The target was FAD assembly factor SdhE from Alphaproteobacteria: MTGTTRSSQGLDDRRKRLLFRCWHRGTREMDLVLGRFADAEIGTLAENELAELEQLLEVPDPDFYAAITGARPLPPEQTPALFARIKAFRAVDAD

The starting antibody Fv, numbered sequentially along each chain, was: VH: QVQLVQSGAEVKKPGASVKVSCKASGYTFTSYYINWVRQAPRQGLEWMGMIKPKDGKTRYAQKFKDRVTMTRDTSTSTVYMELSSLRSEDTAVYYCARPLTPTLLLSMAYWGQGTLVTVSS VL: DIVMTQTPLSLSVTPGQPASISCRSSESLPGSDARLLLYWYLHKPGQPPQLLIYLGSYRASGVPDRFSGSGSGTDFTLKISRVEAEDVGVYYCMQRRKKTATFGGGTKVEIK

Predicted complex (target, then binder):
Amino acid sequence: MTGTTRSSQGLDDRRKRLLFRCWHRGTREMDLVLGRFADAEIGTLAENELAELEQLLEVPDPDFYAAITGARPLPPEQTPALFARIKAFRAVDAD
Amino acid sequence: QVQLVQSGAEVKKPGASVKVSCKASGYTFTSYYINWVRQAPRQGLEWMGMIKPKDGKTRYAQKFKDRVTMTRDTSTSTVYMELSSLRSEDTAVYYCARPLTPTLLLSMAYWGQGTLVTVSS
Amino acid sequence: DIVMTQTPLSLSVTPGQPASISCRSSESLPGSDARLLLYWYLHKPGQPPQLLIYLGSYRASGVPDRFSGSGSGTDFTLKISRVEAEDVGVYYCMQRRKKTATFGGGTKVEIK
Repeated sequence: MTGTTRSSQGLDDRRKRLLFRCWHRGTREMDLVLGRFADAEIGTLAENELAELEQLLEVPDPDFYAAITGARPLPPEQTPALFARIKAFRAVDAD
Repeated sequence: QVQLVQSGAEVKKPGASVKVSCKASGYTFTSYYINWVRQAPRQGLEWMGMIKPKDGKTRYAQKFKDRVTMTRDTSTSTVYMELSSLRSEDTAVYYCARPLTPTLLLSMAYWGQGTLVTVSS
Repeated sequence: DIVMTQTPLSLSVTPGQPASISCRSSESLPGSDARLLLYWYLHKPGQPPQLLIYLGSYRASGVPDRFSGSGSGTDFTLKISRVEAEDVGVYYCMQRRKKTATFGGGTKVEIK
């Protein structure tokens, strides 16, 4: 079973949907990457950053995972600043 | 508005301890680490460590590991940095700082005003 | 421990001219993109330090686009395309690794 370790208390519907989508990617690796990031950040993302997250969640998981591990990059138009934060979180700060 | 307000200047003798406070406001206190950075006169910036207020977990720079203790009080949204066995080279301005985002732990974007600690005989 | 070496130690720049500050780490910073471990700060006289660049190349809020960060491996650069009077201060690079941080020794920027 995958799922958030944070309360959804105080989240609006858009943030609740994004938190759910981040945890339900369909593989353990992608759930942990996006879900743990969302557990930490979803309550504090600005509106433009929520839009960036929505865009990133449309990237196919194999492409996303290859990009965050450094195997091959995403196209520049699919790499907003939020992607660099997710990549840094996965590579350096996640345990 | 994010704000970090530190306690006032301190004068200490060698061998004593000092405890500097940093009161946070304008954001969810438990969502962000708090870092401590100091600058001695005519020296560069020096990272001392950080604390996660939600659970009190700490990470210290190796140089300070044996002498620094960071704590927090979630009821007052305040973190504390205590430095023991003070020496004259510990004379510095001490800053607390909050990261830009919850996950970029060392992206120190919001800073307290600084607290001068003077260690003299 | 990683040592961060900055050059030059000081710079005197004519207003409107470019400036370039180098930062070198004693070891390769790990991972596929070493920039993710590198940050730049500015410490102006009488103020707390301020974050300029995070993740090697991203400007913090309110930082003008004349500031840019770049680099790879052990060598990193902060460029100011046109130095202004408000840019005076000491610039620090900072590496972070294993949830710890090390600042460089600083580069003082002055107006000529």

All structures and binding effects here are model predictions, and experiments might show otherwise.

## Candidate 1: VH L104Y

By the model's reckoning, the VH L104Y variant was a far weaker binder than the starting design. In CDR-H3, the leucine had rested against R85 on a target helix. With tyrosine, the model could not place the antibody reliably, suggesting too little room for a bulky ring.

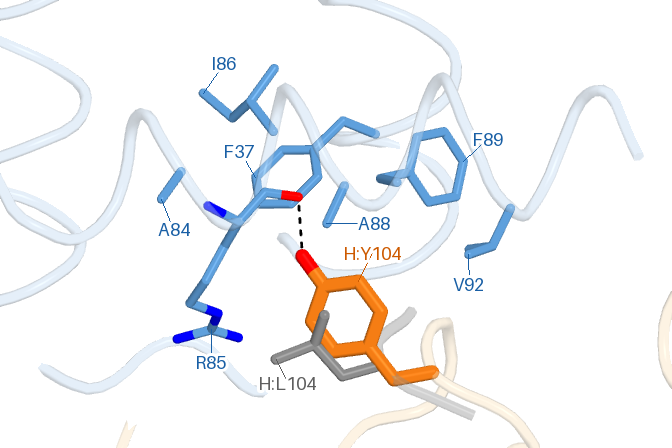
VH L104Y, with the old side chain in gray, the new one in orange and target residues including R85, A88 and F89 in blue. Throughout, dashed lines are the polar contacts of just the one model drawn; the text follows the consensus of the predictions, so the two can differ.

## Candidate 2: VL L55V

Introducing VL L55V gave much looser predicted binding. This CDR-L2 leucine had packed against the target's A84 and R85, and the variant had no convincing binding mode. Valine is also hydrophobic but shorter, so reach probably mattered.

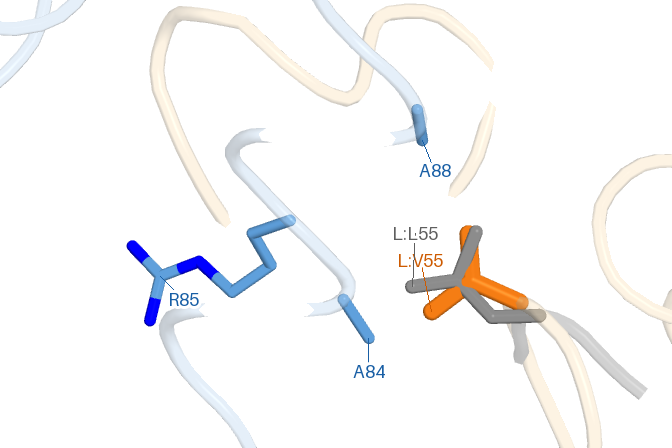
VL L55V, overlaid on the earlier pose beside target A84, R85 and A88.

## Candidate 3: VH T103K

Carrying VH T103K, the antibody was predicted to bind far less readily. The CDR-H3 threonine had nestled against target F37, E41 and F89, hydrogen-bonding to E41 through both side chain and backbone. Lysine left the complex uncertain. Although its charge complements glutamate, it was probably too long for this partly aromatic niche.

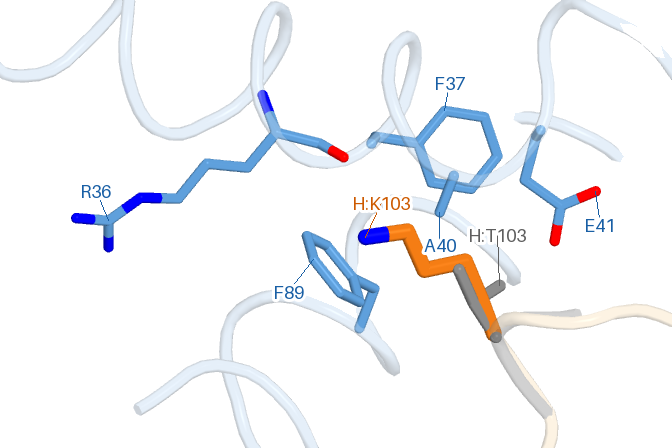
VH T103K, overlaid on the earlier pose near target F37, E41 and F89.

## Candidate 4: VL S32K

The VL S32K variant was expected to lose a great deal of affinity. In CDR-L1, serine had only grazed the target's T69, G70 and K87. No dependable pose emerged with lysine, perhaps because it brought a long, positive side chain close to the positive K87.

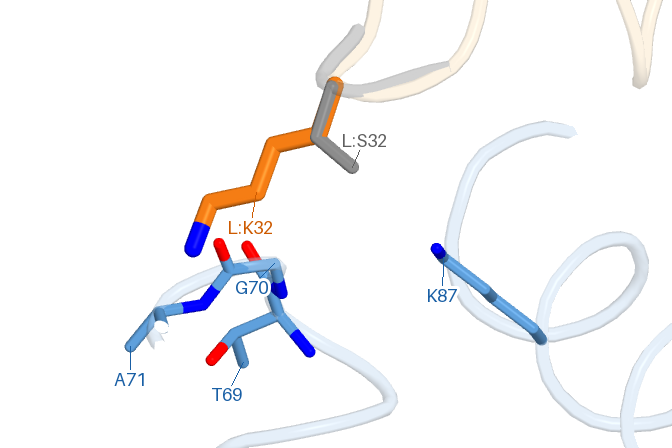
VL S32K, overlaid on the earlier pose near target T69, G70 and K87.

## Candidate 5: VL S32V

The model rated VL S32V a stronger binder than the start, making it the best design so far. Where serine had brushed target T69, G70 and K87, valine lightly touched A91 and V92. Those nonpolar neighbors plausibly suited it, though such faint contacts explain little. The gain came despite VL K99 losing its hydrogen bond to the backbone of target D93.

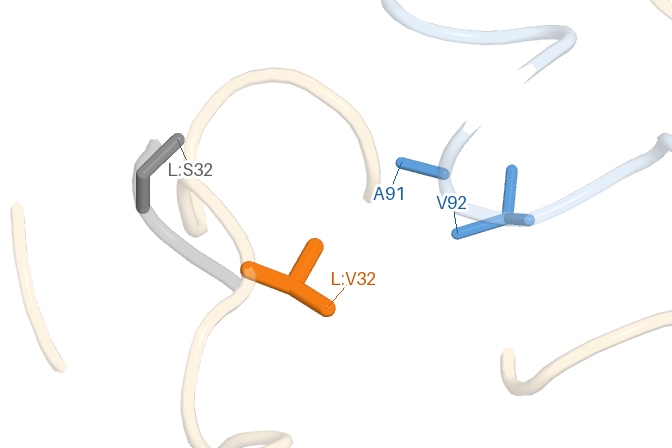
VL S32V beside target A91 and V92, with the old binder overlaid on the new pose.

## Candidate 6: VH Y32T

Adding VH Y32T to the design with VL S32V loosened predicted binding. The CDR-H1 tyrosine had leaned on T44 in a target loop, whereas threonine made no lasting contact. It was apparently too short to span the gap.

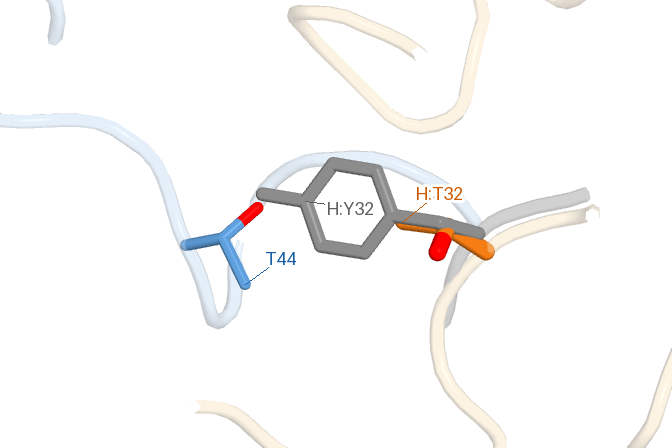
VH Y32T beside target T44.

## Candidate 7: VL Y58D

With VL Y58D, the modelled antibody bound much less readily. The CDR-L2 ring had covered the target's helical A81 and A84, and without it the model settled on no clear arrangement. Alanines offer a nonpolar surface, probably a poor partner for a small, charged aspartate.

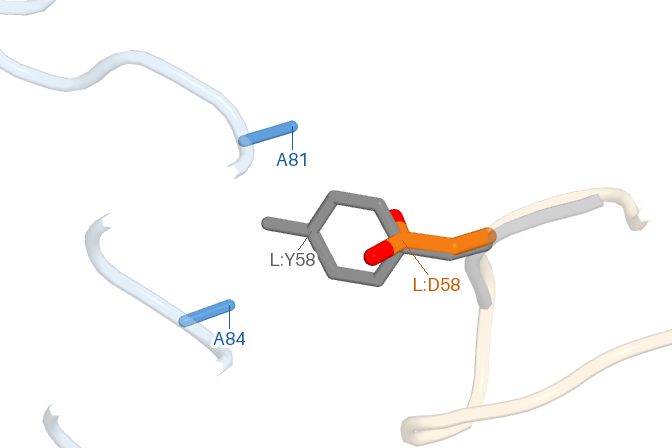
VL Y58D, overlaid on the earlier pose beside target A81 and A84.

## Candidate 8: VH L105F

The VH L105F variant was predicted to lose affinity. Leucine in CDR-H3 had lain against target D93, but phenylalanine found no consistent contact, and the salt bridge from VL R96 to D93 disappeared too. The rigid ring may have disturbed the local fit.

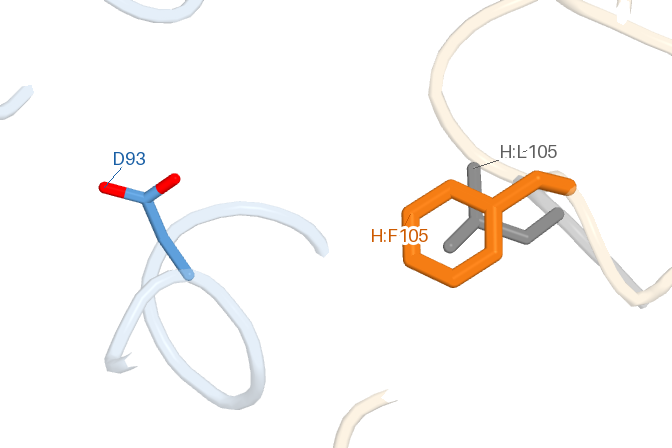
VH L105F beside target D93.

## Candidate 9: VH S31T

By the model's estimate, VH S31T made a stronger binder, and it joined VL S32V in the best design so far. The CDR-H1 serine had made no stable contact, while threonine just reached target T44. Its extra methyl group may have helped, but so light a touch does not fully explain the gain.

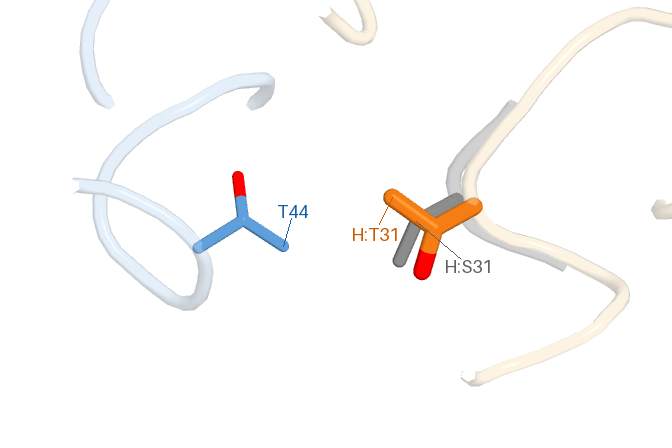
VH S31T beside target T44.

## Candidate 10: VH P102N

Swapping in VH P102N led to far looser computed binding. The CDR-H3 proline had packed against target E41. Asparagine hydrogen-bonded to target T44 and the backbone of A40, while its own backbone bonded to E41. These bonds evidently did not compensate, perhaps because proline's rigidity had held the loop in shape.

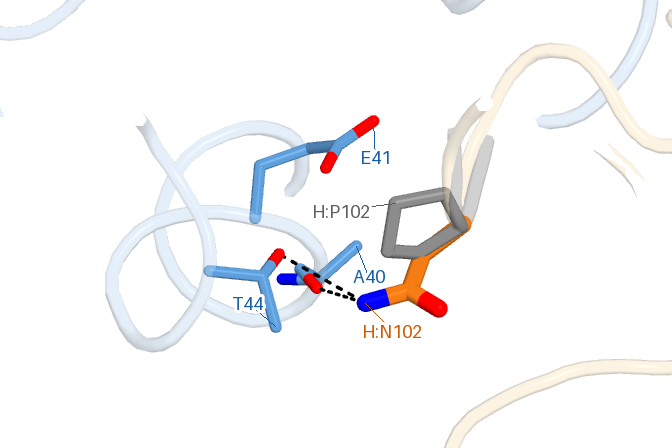
VH P102N with target A40, E41 and T44.

## Candidate 11: VH Y32K

Given VH Y32K, the antibody was expected to bind less readily. Tyrosine only skimmed target T44 in the best design so far, and lysine kept no contact. Together with the threonine result, this suggested a use for the ring, possibly in supporting the antibody's own loops.

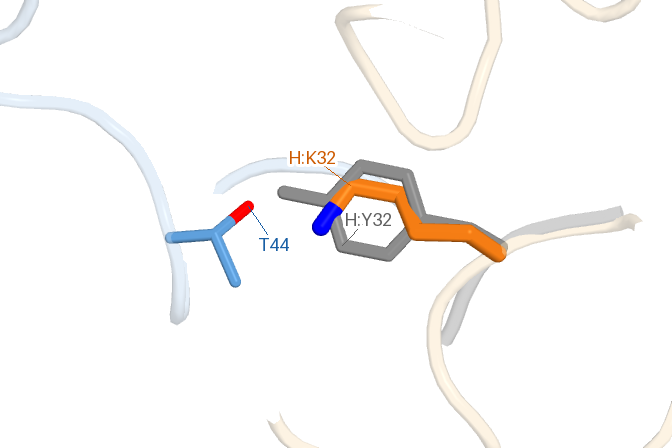
VH Y32K beside target T44.

## Candidate 12: VH T101R

The VH T101R variant lost predicted affinity. The CDR-H3 threonine had hydrogen-bonded to target E41 and rested on R85. Arginine formed salt bridges with target E41 and E49 and hydrogen bonds with T44, but it also lay against R85, bringing like charges together. That repulsion, plus the cost of ordering a flexible side chain, may have outweighed the new bonds.

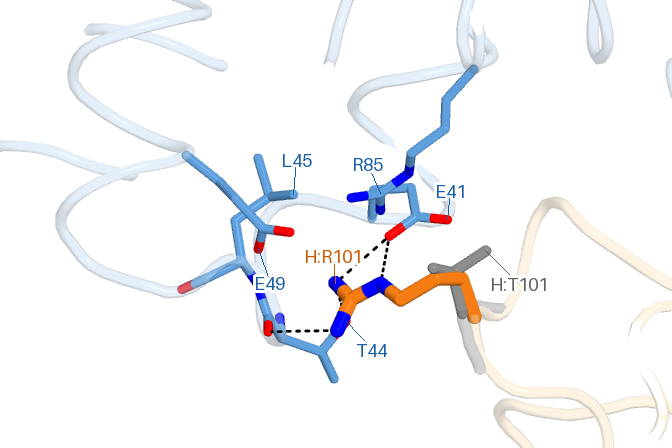
VH T101R among target E41, T44, E49 and R85.

## Candidate 13: VL V32D

The model judged VL V32D about as good a binder as the best design so far, and valine stayed. Valine by now packed against target A91, whereas aspartate sat against G70 and formed a salt bridge with K87. The position seemed to allow either nonpolar packing or charge pairing, which also fitted lysine's poor showing there.

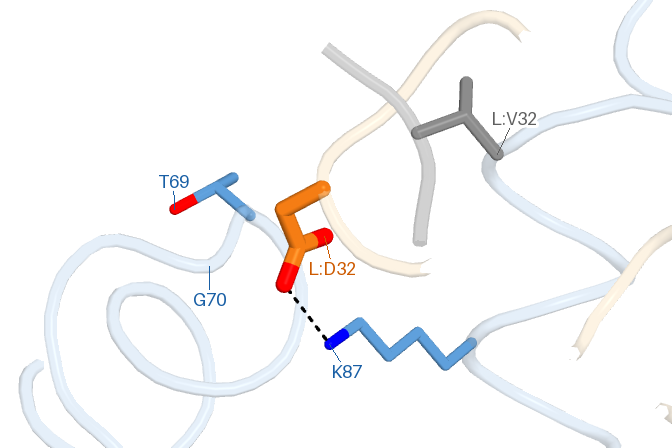
VL V32D near target T69, G70 and K87, with the old binder overlaid on the new pose.

## Candidate 14: VL Y58W

Introducing VL Y58W sharply loosened predicted binding. Tyrosine's fit over target A81 and A84 gave way to an uncertain complex. Being aromatic was evidently not enough, and tryptophan's double ring was probably too large.

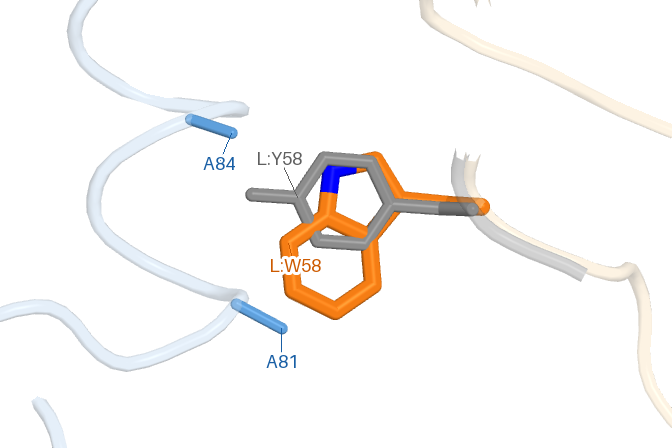
VL Y58W beside target A81 and A84.

## Candidate 15: VH T103Y

Bearing VH T103Y, the antibody was predicted to bind far less readily. Threonine had combined packing against target F37 and F89 with hydrogen bonds to E41, while tyrosine yielded no trustworthy pose. Tyrosine also has a hydroxyl, but like lysine it probably overfilled the site.

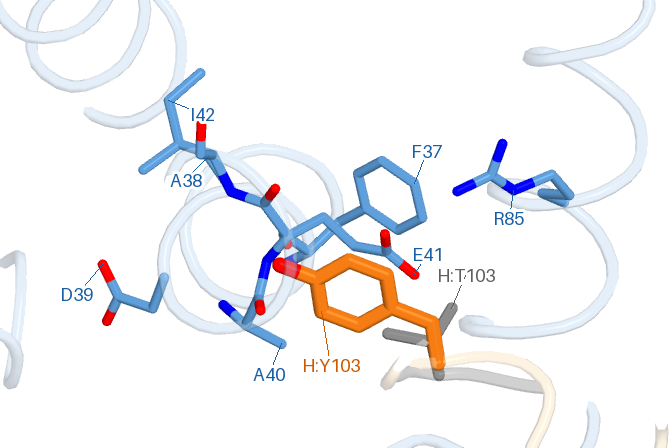
VH T103Y, overlaid on the earlier pose near target F37, E41 and R85.

## Candidate 16: VL K99S

The VL K99S variant was expected to keep about the same affinity, and the swap was not carried forward. This CDR-L3 lysine now only brushed D93 and D95 at the target's C-terminal end. Serine made no persistent contact, suggesting that those loose interactions had contributed little.

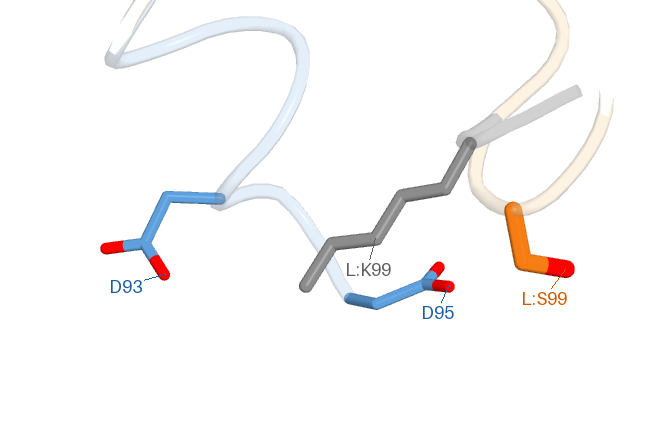
VL K99S near target D93 and D95.

## Candidate 17: VL Y58F

In the model's view, VL Y58F bound about as well as the best design so far, so tyrosine remained. Phenylalanine covered target A81 and A84 just as tyrosine had. Alongside aspartate and tryptophan, this suggested that a six-membered ring mattered and the hydroxyl was dispensable.

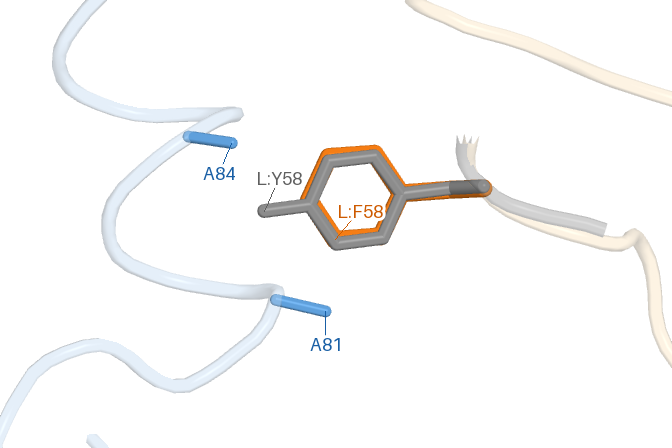
VL Y58F beside target A81 and A84.

## Candidate 18: VL R96H

Introducing VL R96H gave tighter predicted binding, and the swap was kept. In CDR-L3, histidine preserved arginine's packing against target V92 but gave up the salt bridge to D93. Meanwhile, in CDR-L1, VL L37 gained contact with target A88 and A91 as VL L36 lost A88. The more compact side chain may have let the light chain settle better against this helix.

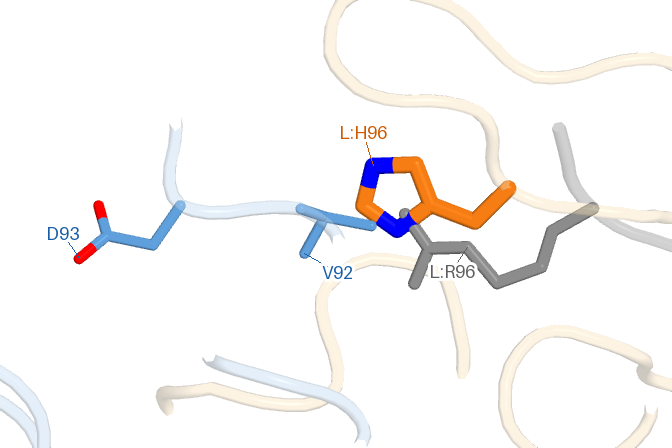
VL R96H beside target V92 and D93.

## The final design

The best design overall was candidate 18, carrying VH S31T + VL S32V + VL R96H. It had a confidently modelled interface and was predicted to bind far better than the start.

Its sequence was: VH: QVQLVQSGAEVKKPGASVKVSCKASGYTFTTYYINWVRQAPRQGLEWMGMIKPKDGKTRYAQKFKDRVTMTRDTSTSTVYMELSSLRSEDTAVYYCARPLTPTLLLSMAYWGQGTLVTVSS VL: DIVMTQTPLSLSVTPGQPASISCRSSESLPGVDARLLLYWYLHKPGQPPQLLIYLGSYRASGVPDRFSGSGSGTDFTLKISRVEAEDVGVYYCMQHRKKTATFGGGTKVEIK

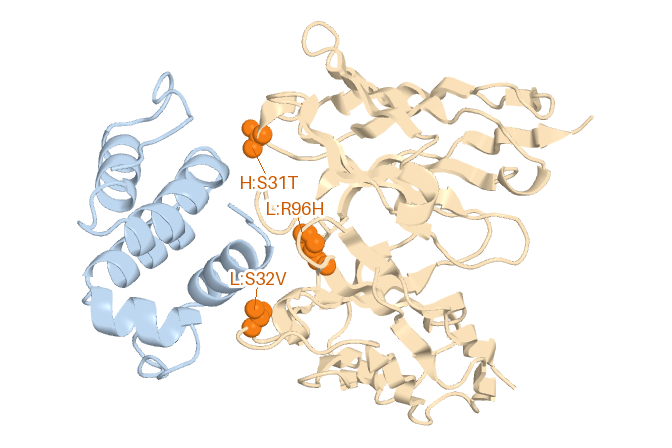
The final complex, with the target in pale blue, the binder in pale orange and the side chains that differ from the start as orange spheres.

## What SdhE wanted from a binder

The predictions favored a compact CDR-H3 against target F37, E41, R85 and F89. That meant threonines at VH 101 and 103 to hydrogen-bond with E41, proline at VH 102, and leucines over the aromatics tried at VH 104 and 105. Near target T44, they preferred threonine at VH 31 and tyrosine at VH 32.

On the light chain, they favored mostly nonpolar packing along the target's helical stretch from A81 to V92. This came from leucines at VL 36, 37 and 55, tyrosine or phenylalanine at VL 58, and histidine at VL 96. VL 32 could use valine against target A91 or aspartate against K87, while VL 99 did not need its charge.

The swaps to avoid, by these predictions, were added bulk in CDR-H3, positive charge beside target R85 or K87, shortening VL L55, and removing or enlarging the ring at VL 58. Extra hydrogen bonds and salt bridges did not reliably improve predicted binding, and side chains of a fitting size and shape appeared to matter more.